# Nanobody replacements against a pentapeptide repeat-containing protein

The target was a pentapeptide repeat-containing protein from Prochlorothrix hollandica.

Target sequence: MRFEPVPAEAIRNLSILKAERACVDCNLRNISLKRANFSGVNLEGSNLQTANLAEAVFDNANLSGTNLKYSYLKQISLETSQLVNADLTQANLYEANLKGADLSYATLRSTNLNKANLRDANLTGADLSMTYLRDANLINANLSGVKLCNTVLPDGKVSYEGC

Starting nanobody, numbered sequentially along the chain: QVQLQESGGGLVQAGGSLRLSCAASGSTLRLVGMDWDRQAPGKQRELVATIATTGFIIYADSVKGRFTISRDNAKNTVYLQMNSLKPEDTAVYYCNAKYKIGRGRYTSYWGQGTQVTVSS

Structure prediction before any mutation:
Amino acid sequence: MRFEPVPAEAIRNLSILKAERACVDCNLRNISLKRANFSGVNLEGSNLQTANLAEAVFDNANLSGTNLKYSYLKQISLETSQLVNADLTQANLYEANLKGADLSYATLRSTNLNKANLRDANLTGADLSMTYLRDANLINANLSGVKLCNTVLPDGKVSYEGC
Amino acid sequence: QVQLQESGGGLVQAGGSLRLSCAASGSTLRLVGMDWDRQAPGKQRELVATIATTGFIIYADSVKGRFTISRDNAKNTVYLQMNSLKPEDTAVYYCNAKYKIGRGRYTSYWGQGTQVTVSS
């Protein structure tokens, strides 16, 4: 299996992120923060493509406008985080805690959200096309304007709404 | 204008030691971190070590246990103590200084490099 190395600039930015708890528009591709606690960090606009954040805590973090494509987010905690306009295309959010998170206008195409907790989440205008939501908790989630084309709903049925 | 003054390079036999230093000057902005990179002939530039002003450090796996990065905050100076040097450590070593320019925003300046040559 081919593995791309972590870019040197991403390692430098990770050092700064750990020290300053903020890195706006930073290249953080391929970094690993598995199981780390980064509650409240500001990563607005940063590139986290293919990053491994599994089991990390990012509660109350600002991840608005981030590139999270192809990231490994299994069991991440993103409670009350900001993910406005984030790109989560093909991310793995299996069993993620997104309670109260703001995912408005996020791209969640082909994202694995099975068993995720989205209670009280804001999904206004999000693109959930081809997303997997089996057994996800959507109680009190705001689904205004969402796209559900080919989306696996919490009960396992497939929606074709917005196709 | 930010200036980075690297020193301490030279020729050393395998098993020997060198100490690099790099002093950053010329900015009123807050220095948040300093790094050492290296580039060997025919190879891509690689990170050697980074140190944040808070003291947080990351080393490349190839130098762990042999190199020590440290800093003097009062002088905005970073050091790289290189012990147990191997011929594969031969490279130009570059200093970087990273400054805060806004909330969560940083800019970097690079030195001109200092040659380290390790003979077998």

All structures and outcomes here, including every statement about binding, came from computation rather than measurement.

## G104N

The replacement G104N, in CDR3, was predicted to diminish binding sharply. In the starting design, the binder's Gly104 formed a main-chain hydrogen bond with Val24 in a target loop. With asparagine, the complex could not be modelled reliably, so the cause was unclear. The starting design remained the running best.

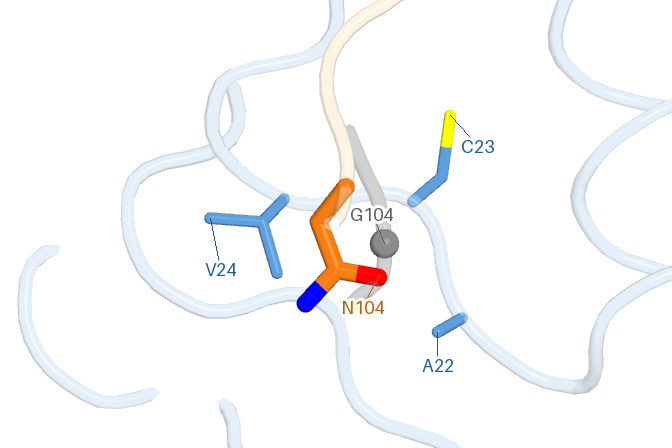
G104N beside the target's Ala22, Cys23 and Val24, with the old side chain in gray, the new one in orange and target residues in blue. In every panel, a dashed line is a polar contact in that particular model; a bond that most other predictions lack is treated as absent in the text.

## G104D

With G104D at the same CDR3 position, predicted affinity was higher, and this candidate became the running best. Aspartate kept the main-chain bond to the target's Val24, lay against Ala22 and Val24, and hydrogen-bonded to Asn42. These additions may have outweighed losses elsewhere, where the binder's Val32, Thr54 and Lys98 parted from the target's Ile16, Ala19 and Asn13, respectively. The contacts did not explain why the similarly shaped asparagine had fared so differently.

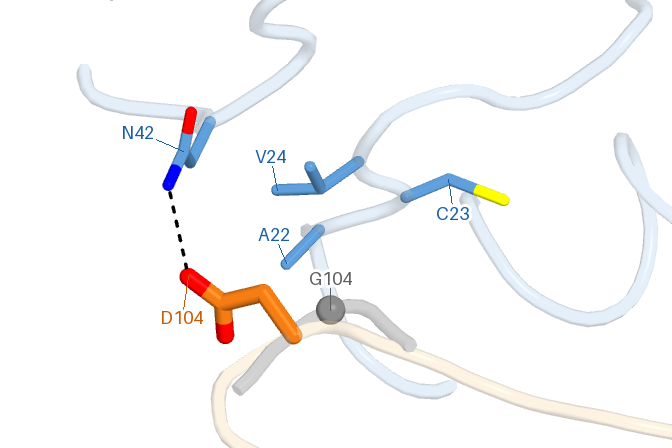
G104D with the target's Ala22, Cys23, Val24 and Asn42.

## S108G

The CDR3 replacement S108G outperformed the running best in silico and was carried forward alongside Asp104. Neither serine nor glycine touched the target consistently. Glycine permits backbone angles that other residues disfavor and might have helped the loop settle, but no contact accounted for the gain.

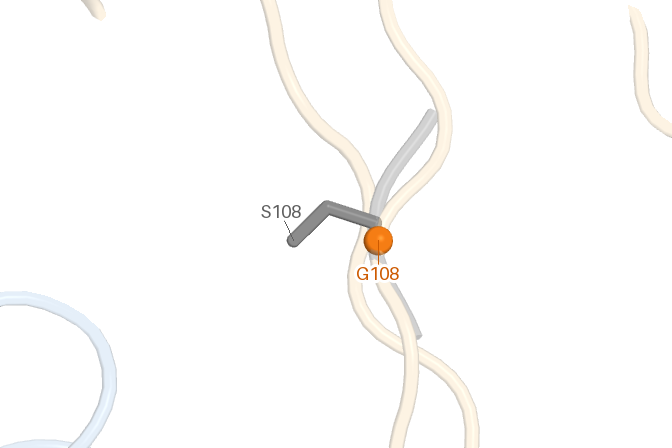
S108G, with no target residue near enough to be drawn.

## Y106P

Y106P, also in CDR3, ranked far worse and was discarded. The binder's Tyr106 had rested against Ile16 and Glu20 of the target helix and hydrogen-bonded to Glu20. The proline candidate yielded no dependable structure of the complex. Proline lacks the aromatic ring and restricts the backbone, and either change could have been responsible.

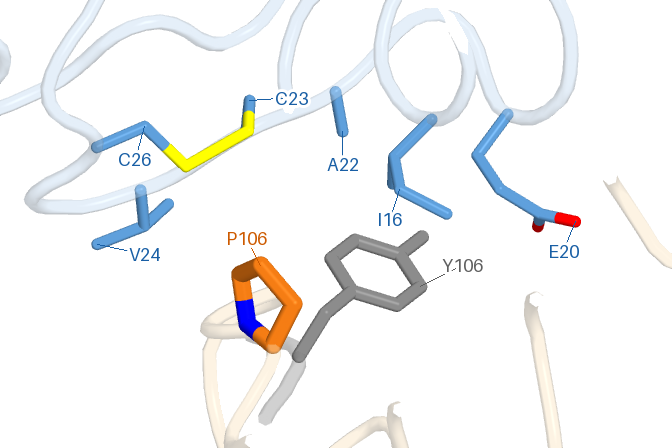
Y106P with the target's Ile16, Glu20, Ala22, Cys23, Val24 and Cys26.

## I58F and D104G

Combining I58F in CDR2 with the reversion D104G in CDR3 lowered predicted affinity, and neither was kept. Ile58 had touched the target's Ile11 and Ser15, whereas phenylalanine reached only Ile11. Gly104 preserved the main-chain bond to the target's Val24 but gave up aspartate's other contacts, including the hydrogen bond to Asn42.

Elsewhere, the binder's Asp35, Thr54 and Lys98 engaged the target's Arg12, Ala19 and Asn13, respectively, while its Leu47 left Arg12 and its Thr50 left Ser15. The decline agreed with the earlier advantage of Asp104, although Phe58 may have contributed.

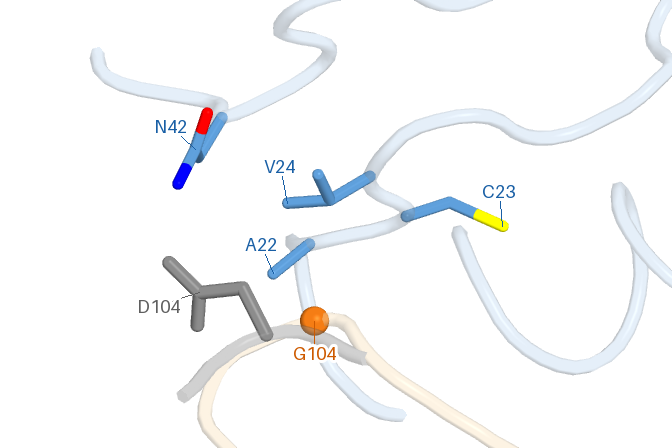
D104G with the target's Ala22, Cys23, Val24 and Asn42.

## A52M and D104L

The candidate carrying A52M in CDR2 and D104L in CDR3 underperformed by a wide margin in silico and was dropped. Ala52 had only grazed the target's Ser15 and Ala19, while Asp104 had engaged Ala22, Val24 and Asn42. The new binding geometry was too uncertain to interpret. Methionine might have crowded the helix, and leucine has no side-chain group to hydrogen-bond with Asn42, but their effects could not be separated.

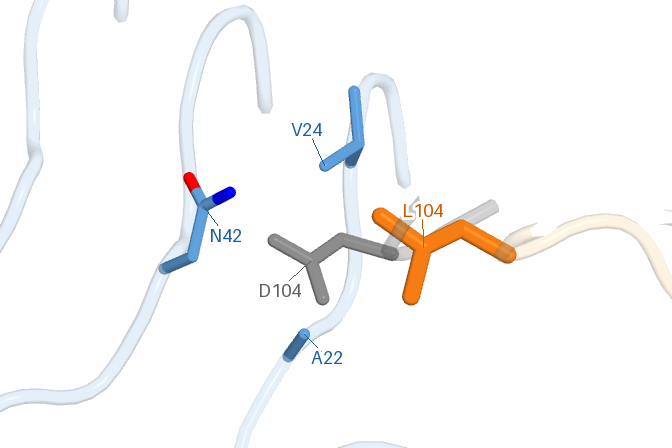
D104L with the target's Ala22, Val24 and Asn42.

## V32H and Y106S

Together, V32H in CDR1 and Y106S in CDR3 were predicted to diminish binding greatly, leaving the running best unchanged. Val32 had lain against the target's Glu20, and Tyr106 against both Ile16 and Glu20. No trustworthy placement of this candidate emerged. Serine is probably too short to cover the surface that tyrosine did, although the larger, more polar histidine could also have disturbed this patch.

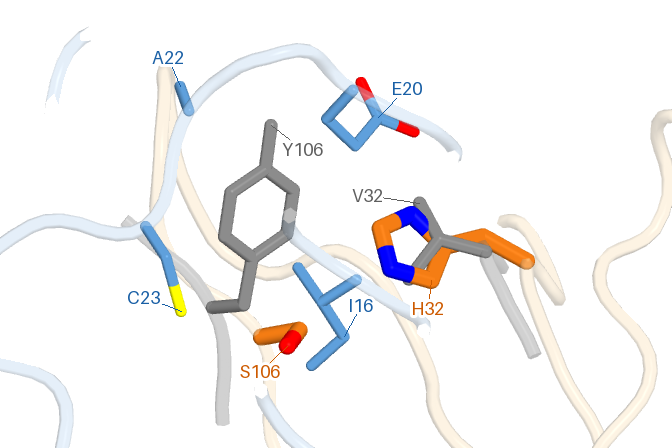
Y106S and V32H with the target's Ile16, Glu20, Ala22 and Cys23.

## F56Y

F56Y, in CDR2, ranked about level with the running best and was not adopted. Like phenylalanine, tyrosine sat against the target's Ser15 and Lys18, and it added a hydrogen bond to Lys18. Meanwhile, the binder's Thr50 lost its contact and hydrogen bond with Ser15. The gain and loss may have cancelled, illustrating that a new hydrogen bond need not raise predicted affinity.

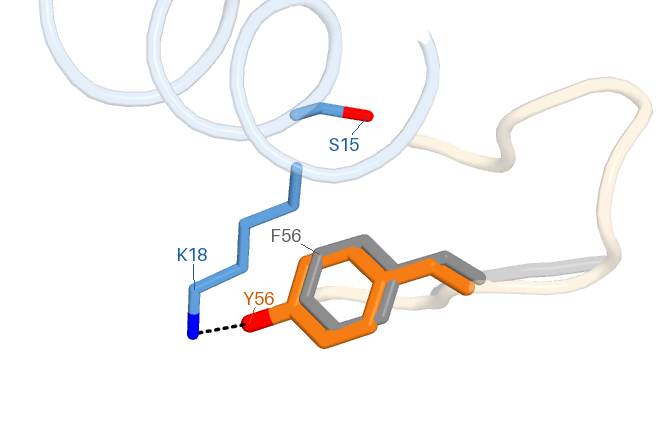
F56Y with the target's Ser15 and Lys18.

## D35E

Predicted affinity was much lower with the CDR1 replacement D35E, which was rejected. The binder's Asp35 had been in contact with the target's Arg12, but the glutamate candidate could not be positioned on the target with any certainty. Because the charge was unchanged, the added length was a likely cause, suggesting limited room beside the arginine.

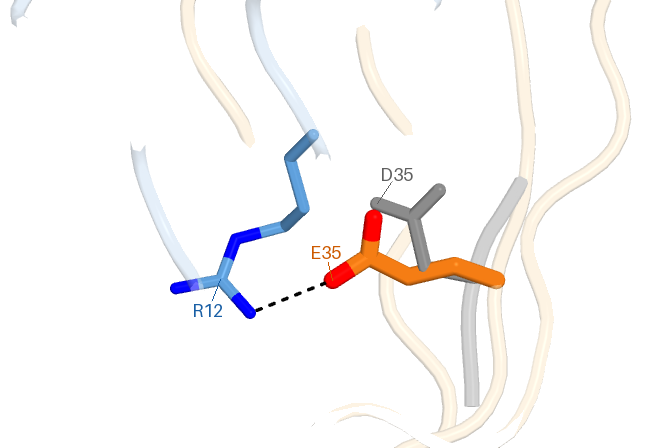
D35E with the target's Arg12.

## D35S and F56L

The pair D35S in CDR1 and F56L in CDR2 was predicted to boost binding, and both joined Asp104 and Gly108 in the running best. Serine still touched the target's Arg12, and leucine took over phenylalanine's contacts with Ser15 and Lys18.

The contact changes occurred elsewhere. The binder's Lys98 gained a salt bridge to the target's Glu9 and a hydrogen bond to Asn13, and its Val32 met Ile16 again, although its Thr50 let go of Ser15. Smaller side chains may have let the helix sit more favorably, but neither replacement could be credited alone.

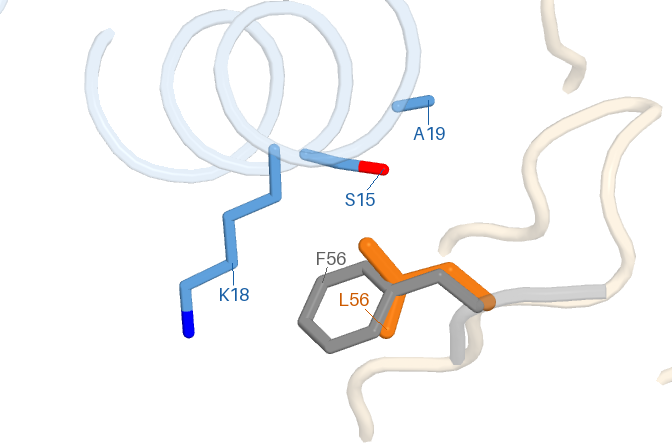
F56L with the target's Ser15, Lys18 and Ala19.

## S35Y

S35Y, in CDR1, ranked far below the running best and was set aside. Tyrosine touched the target's Arg12, as serine had. However, the binder's Lys98 lost its salt bridge to the target's Glu9 and came close to the like-charged Arg12, and the binder's Leu56 lost contact with Ser15. The bulky ring probably displaced surrounding groups, in keeping with the tight space suggested by glutamate.

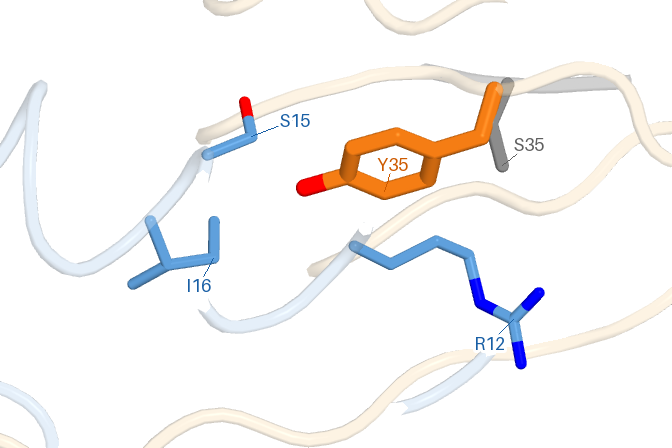
S35Y with the target's Arg12, Ser15 and Ile16.

## S35T

The replacement S35T underperformed in silico, though less severely than tyrosine, so Ser35 stayed. Threonine maintained the contact with the target's Arg12, but the salt bridge between the binder's Lys98 and the target's Glu9 again disappeared. Even one added methyl group appeared sufficient to unsettle the neighboring charged residues.

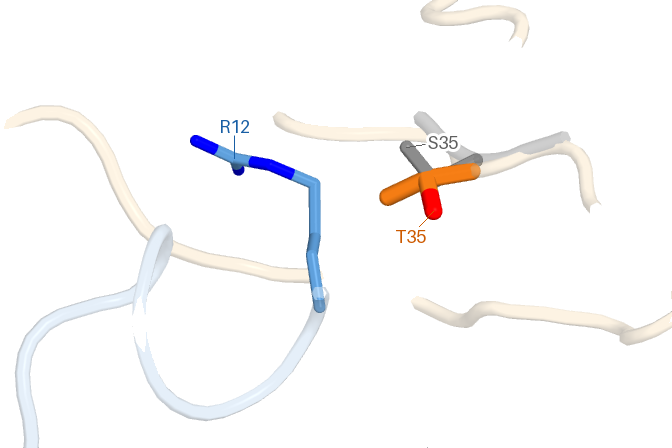
S35T with the target's Arg12.

## T54S and Y106R

With T54S in CDR2 and Y106R in CDR3, predicted affinity fell steeply, and the candidate was not retained. Thr54 had merely brushed the target's Ala19, whereas Tyr106 had covered Ile16, Glu20 and Cys23. Arginine could in principle pair with Glu20, yet no credible model of the complex resulted. Loss of the ring seemed the likelier cause, though this pairing did not isolate it.

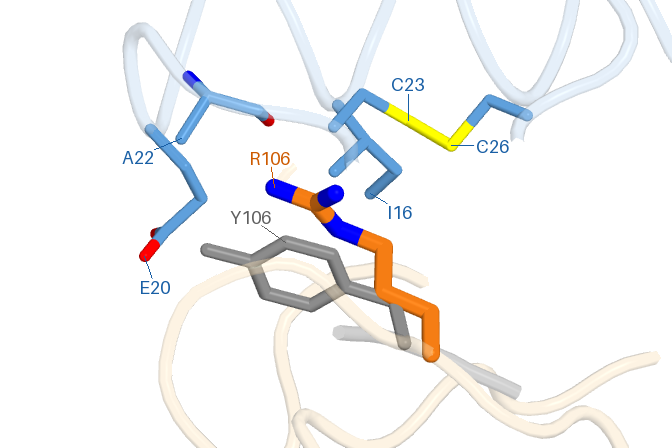
Y106R, with the variant overlaid on the earlier design's pose, beside the target's Ile16, Glu20, Ala22, Cys23 and Cys26.

## D104A and Y106W

The CDR3 replacements D104A and Y106W together ranked far worse, and neither was carried forward. Alanine kept aspartate's contacts with the target's Ala22 and Val24, including the main-chain bond, but no longer reached Asn42. Tryptophan covered the target's Ile16, Glu20 and Cys23 as tyrosine had, hydrogen-bonding to the Ala22 backbone instead of Glu20. The binder's Thr50 also met the target's Arg12. Losing the Asn42 bond or accommodating the larger ring could each have been costly.

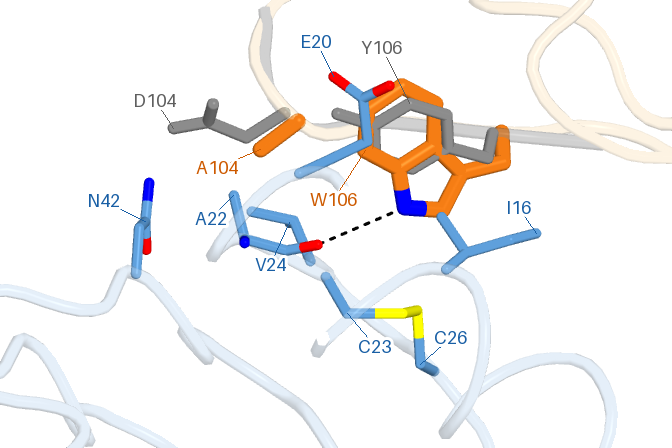
Y106W and D104A with the target's Ile16, Glu20, Ala22, Cys23, Val24, Cys26 and Asn42.

## Y106L

On its own, Y106L in CDR3 was predicted to diminish binding substantially, and tyrosine was retained. Leucine still touched the target's Ile16 and Cys23 and reached Cys26, but lost all contact with Glu20. The binder's Lys100 formed a salt bridge with that glutamate and its Thr50 met the target's Arg12, while its Lys98 lost the hydrogen bond to Asn13. Hydrophobicity alone thus seemed insufficient at position 106, where a flat ring may better span the surface.

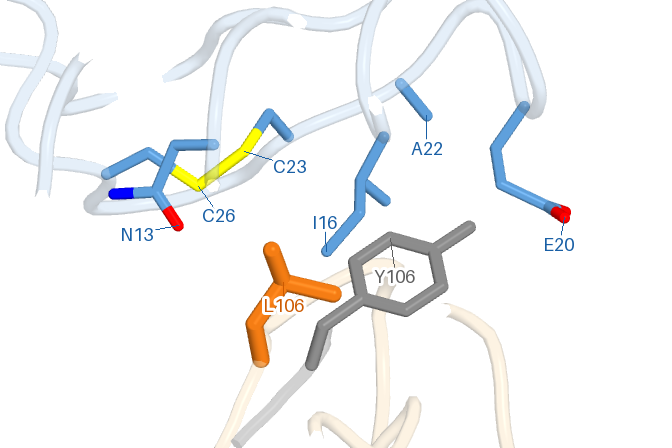
Y106L with the target's Asn13, Ile16, Glu20, Ala22, Cys23 and Cys26.

## I58A and Y106F

Predicted affinity was essentially unchanged by I58A in CDR2 combined with Y106F in CDR3, and the running best stood. Alanine gave up isoleucine's contacts with the target's Ile11 and Ser15. Phenylalanine continued to cover Ile16, Glu20 and Cys23, without the hydrogen bond to Glu20. Unless the replacements offset each other, the ring at position 106 mattered more than its hydroxyl, and the Ile58 side chain contributed little.

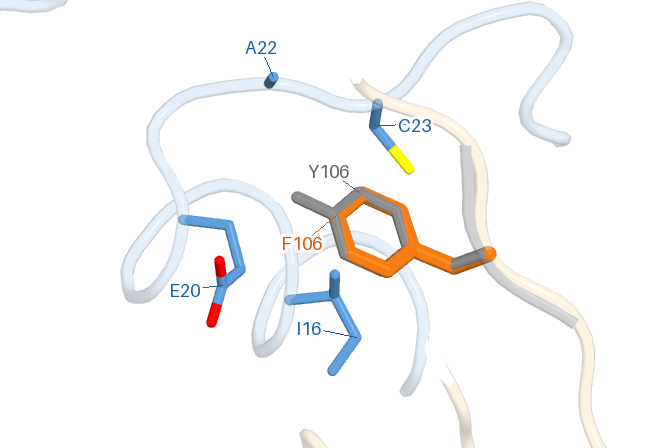
Y106F with the target's Ile16, Glu20, Ala22 and Cys23.

## L56H

The CDR2 candidate L56H performed comparably to the running best in silico and did not displace it. Leucine had touched the target's Ser15 and Lys18, whereas histidine touched only Lys18. Together with the earlier tyrosine result, this suggested that position 56 tolerated varied side chains able to lie against the lysine.

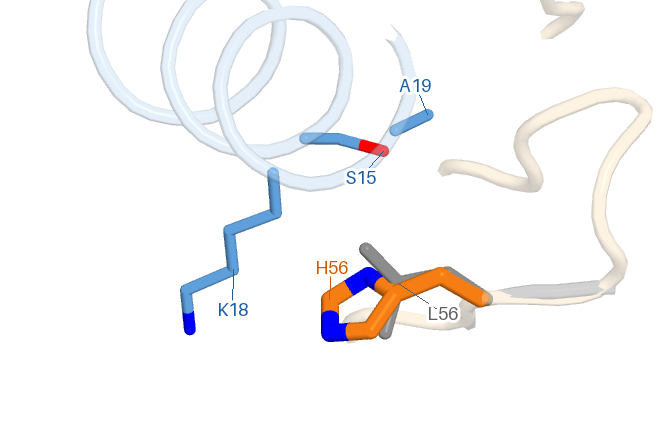
L56H with the target's Ser15, Lys18 and Ala19.

## K98H and D104W

K98H and D104W, both in CDR3, gave a much lower predicted affinity and were not kept. Histidine lay against the target's Arg12 and Ile16 but lost lysine's salt bridge to Glu9 and hydrogen bond to Asn13. Tryptophan still touched the target's Ala22, Val24 and Asn42 and preserved the main-chain bond, but made no hydrogen bond to Asn42. Surface contact apparently failed to compensate for these polar interactions, although each replacement's share remained unknown.

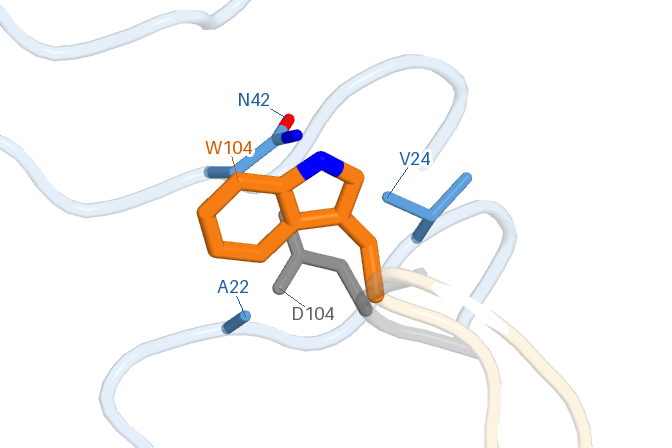
D104W with the target's Ala22, Val24 and Asn42.

## Final design and the target's predicted preferences

The best design overall carried D35S, F56L, G104D and S108G. It ranked far better than the starting nanobody, and its interface was modelled with confidence.

Final sequence: QVQLQESGGGLVQAGGSLRLSCAASGSTLRLVGMSWDRQAPGKQRELVATIATTGLIIYADSVKGRFTISRDNAKNTVYLQMNSLKPEDTAVYYCNAKYKIGRDRYTGYWGQGTQVTVSS

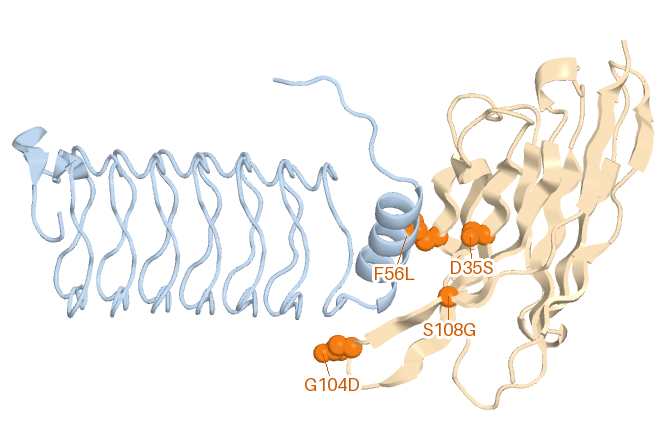
The whole final complex, with the target in pale blue, the binder in pale orange and side chains differing from the start as orange spheres.

The predictions favored a binder that followed the target's N-terminal helix and gripped the adjoining loop with CDR3. Binder position 106 called for a six-membered aromatic ring over the target's Ile16, Glu20 and Cys23, with the hydroxyl apparently optional. Position 104 favored aspartate, bonded to the target's Val24 backbone and to Asn42. Position 35 suited a small residue beside the target's Arg12, with serine preferred over threonine and tyrosine, seemingly because it let the binder's Lys98 pair with the target's Glu9. Glycine was favored at 108 for reasons the contacts did not reveal, while position 56, and possibly 58, was more permissive.

Other contacts came from binder residues never varied. Arg30, Asp37 and Arg105 formed salt bridges with the target's Glu20, Arg12 and Asp25, respectively. The binder's Asn96 and Trp110 also flanked Arg12, and its Leu47 covered the target's Ala8 and Ile11.

The predictions argued against longer or branched side chains at 35, asparagine at 104, and proline or leucine at 106. Candidates with serine, arginine or tryptophan at 106, histidine at 98, or hydrophobic residues at 104 also ranked far worse, although each carried another replacement that could have shared the blame.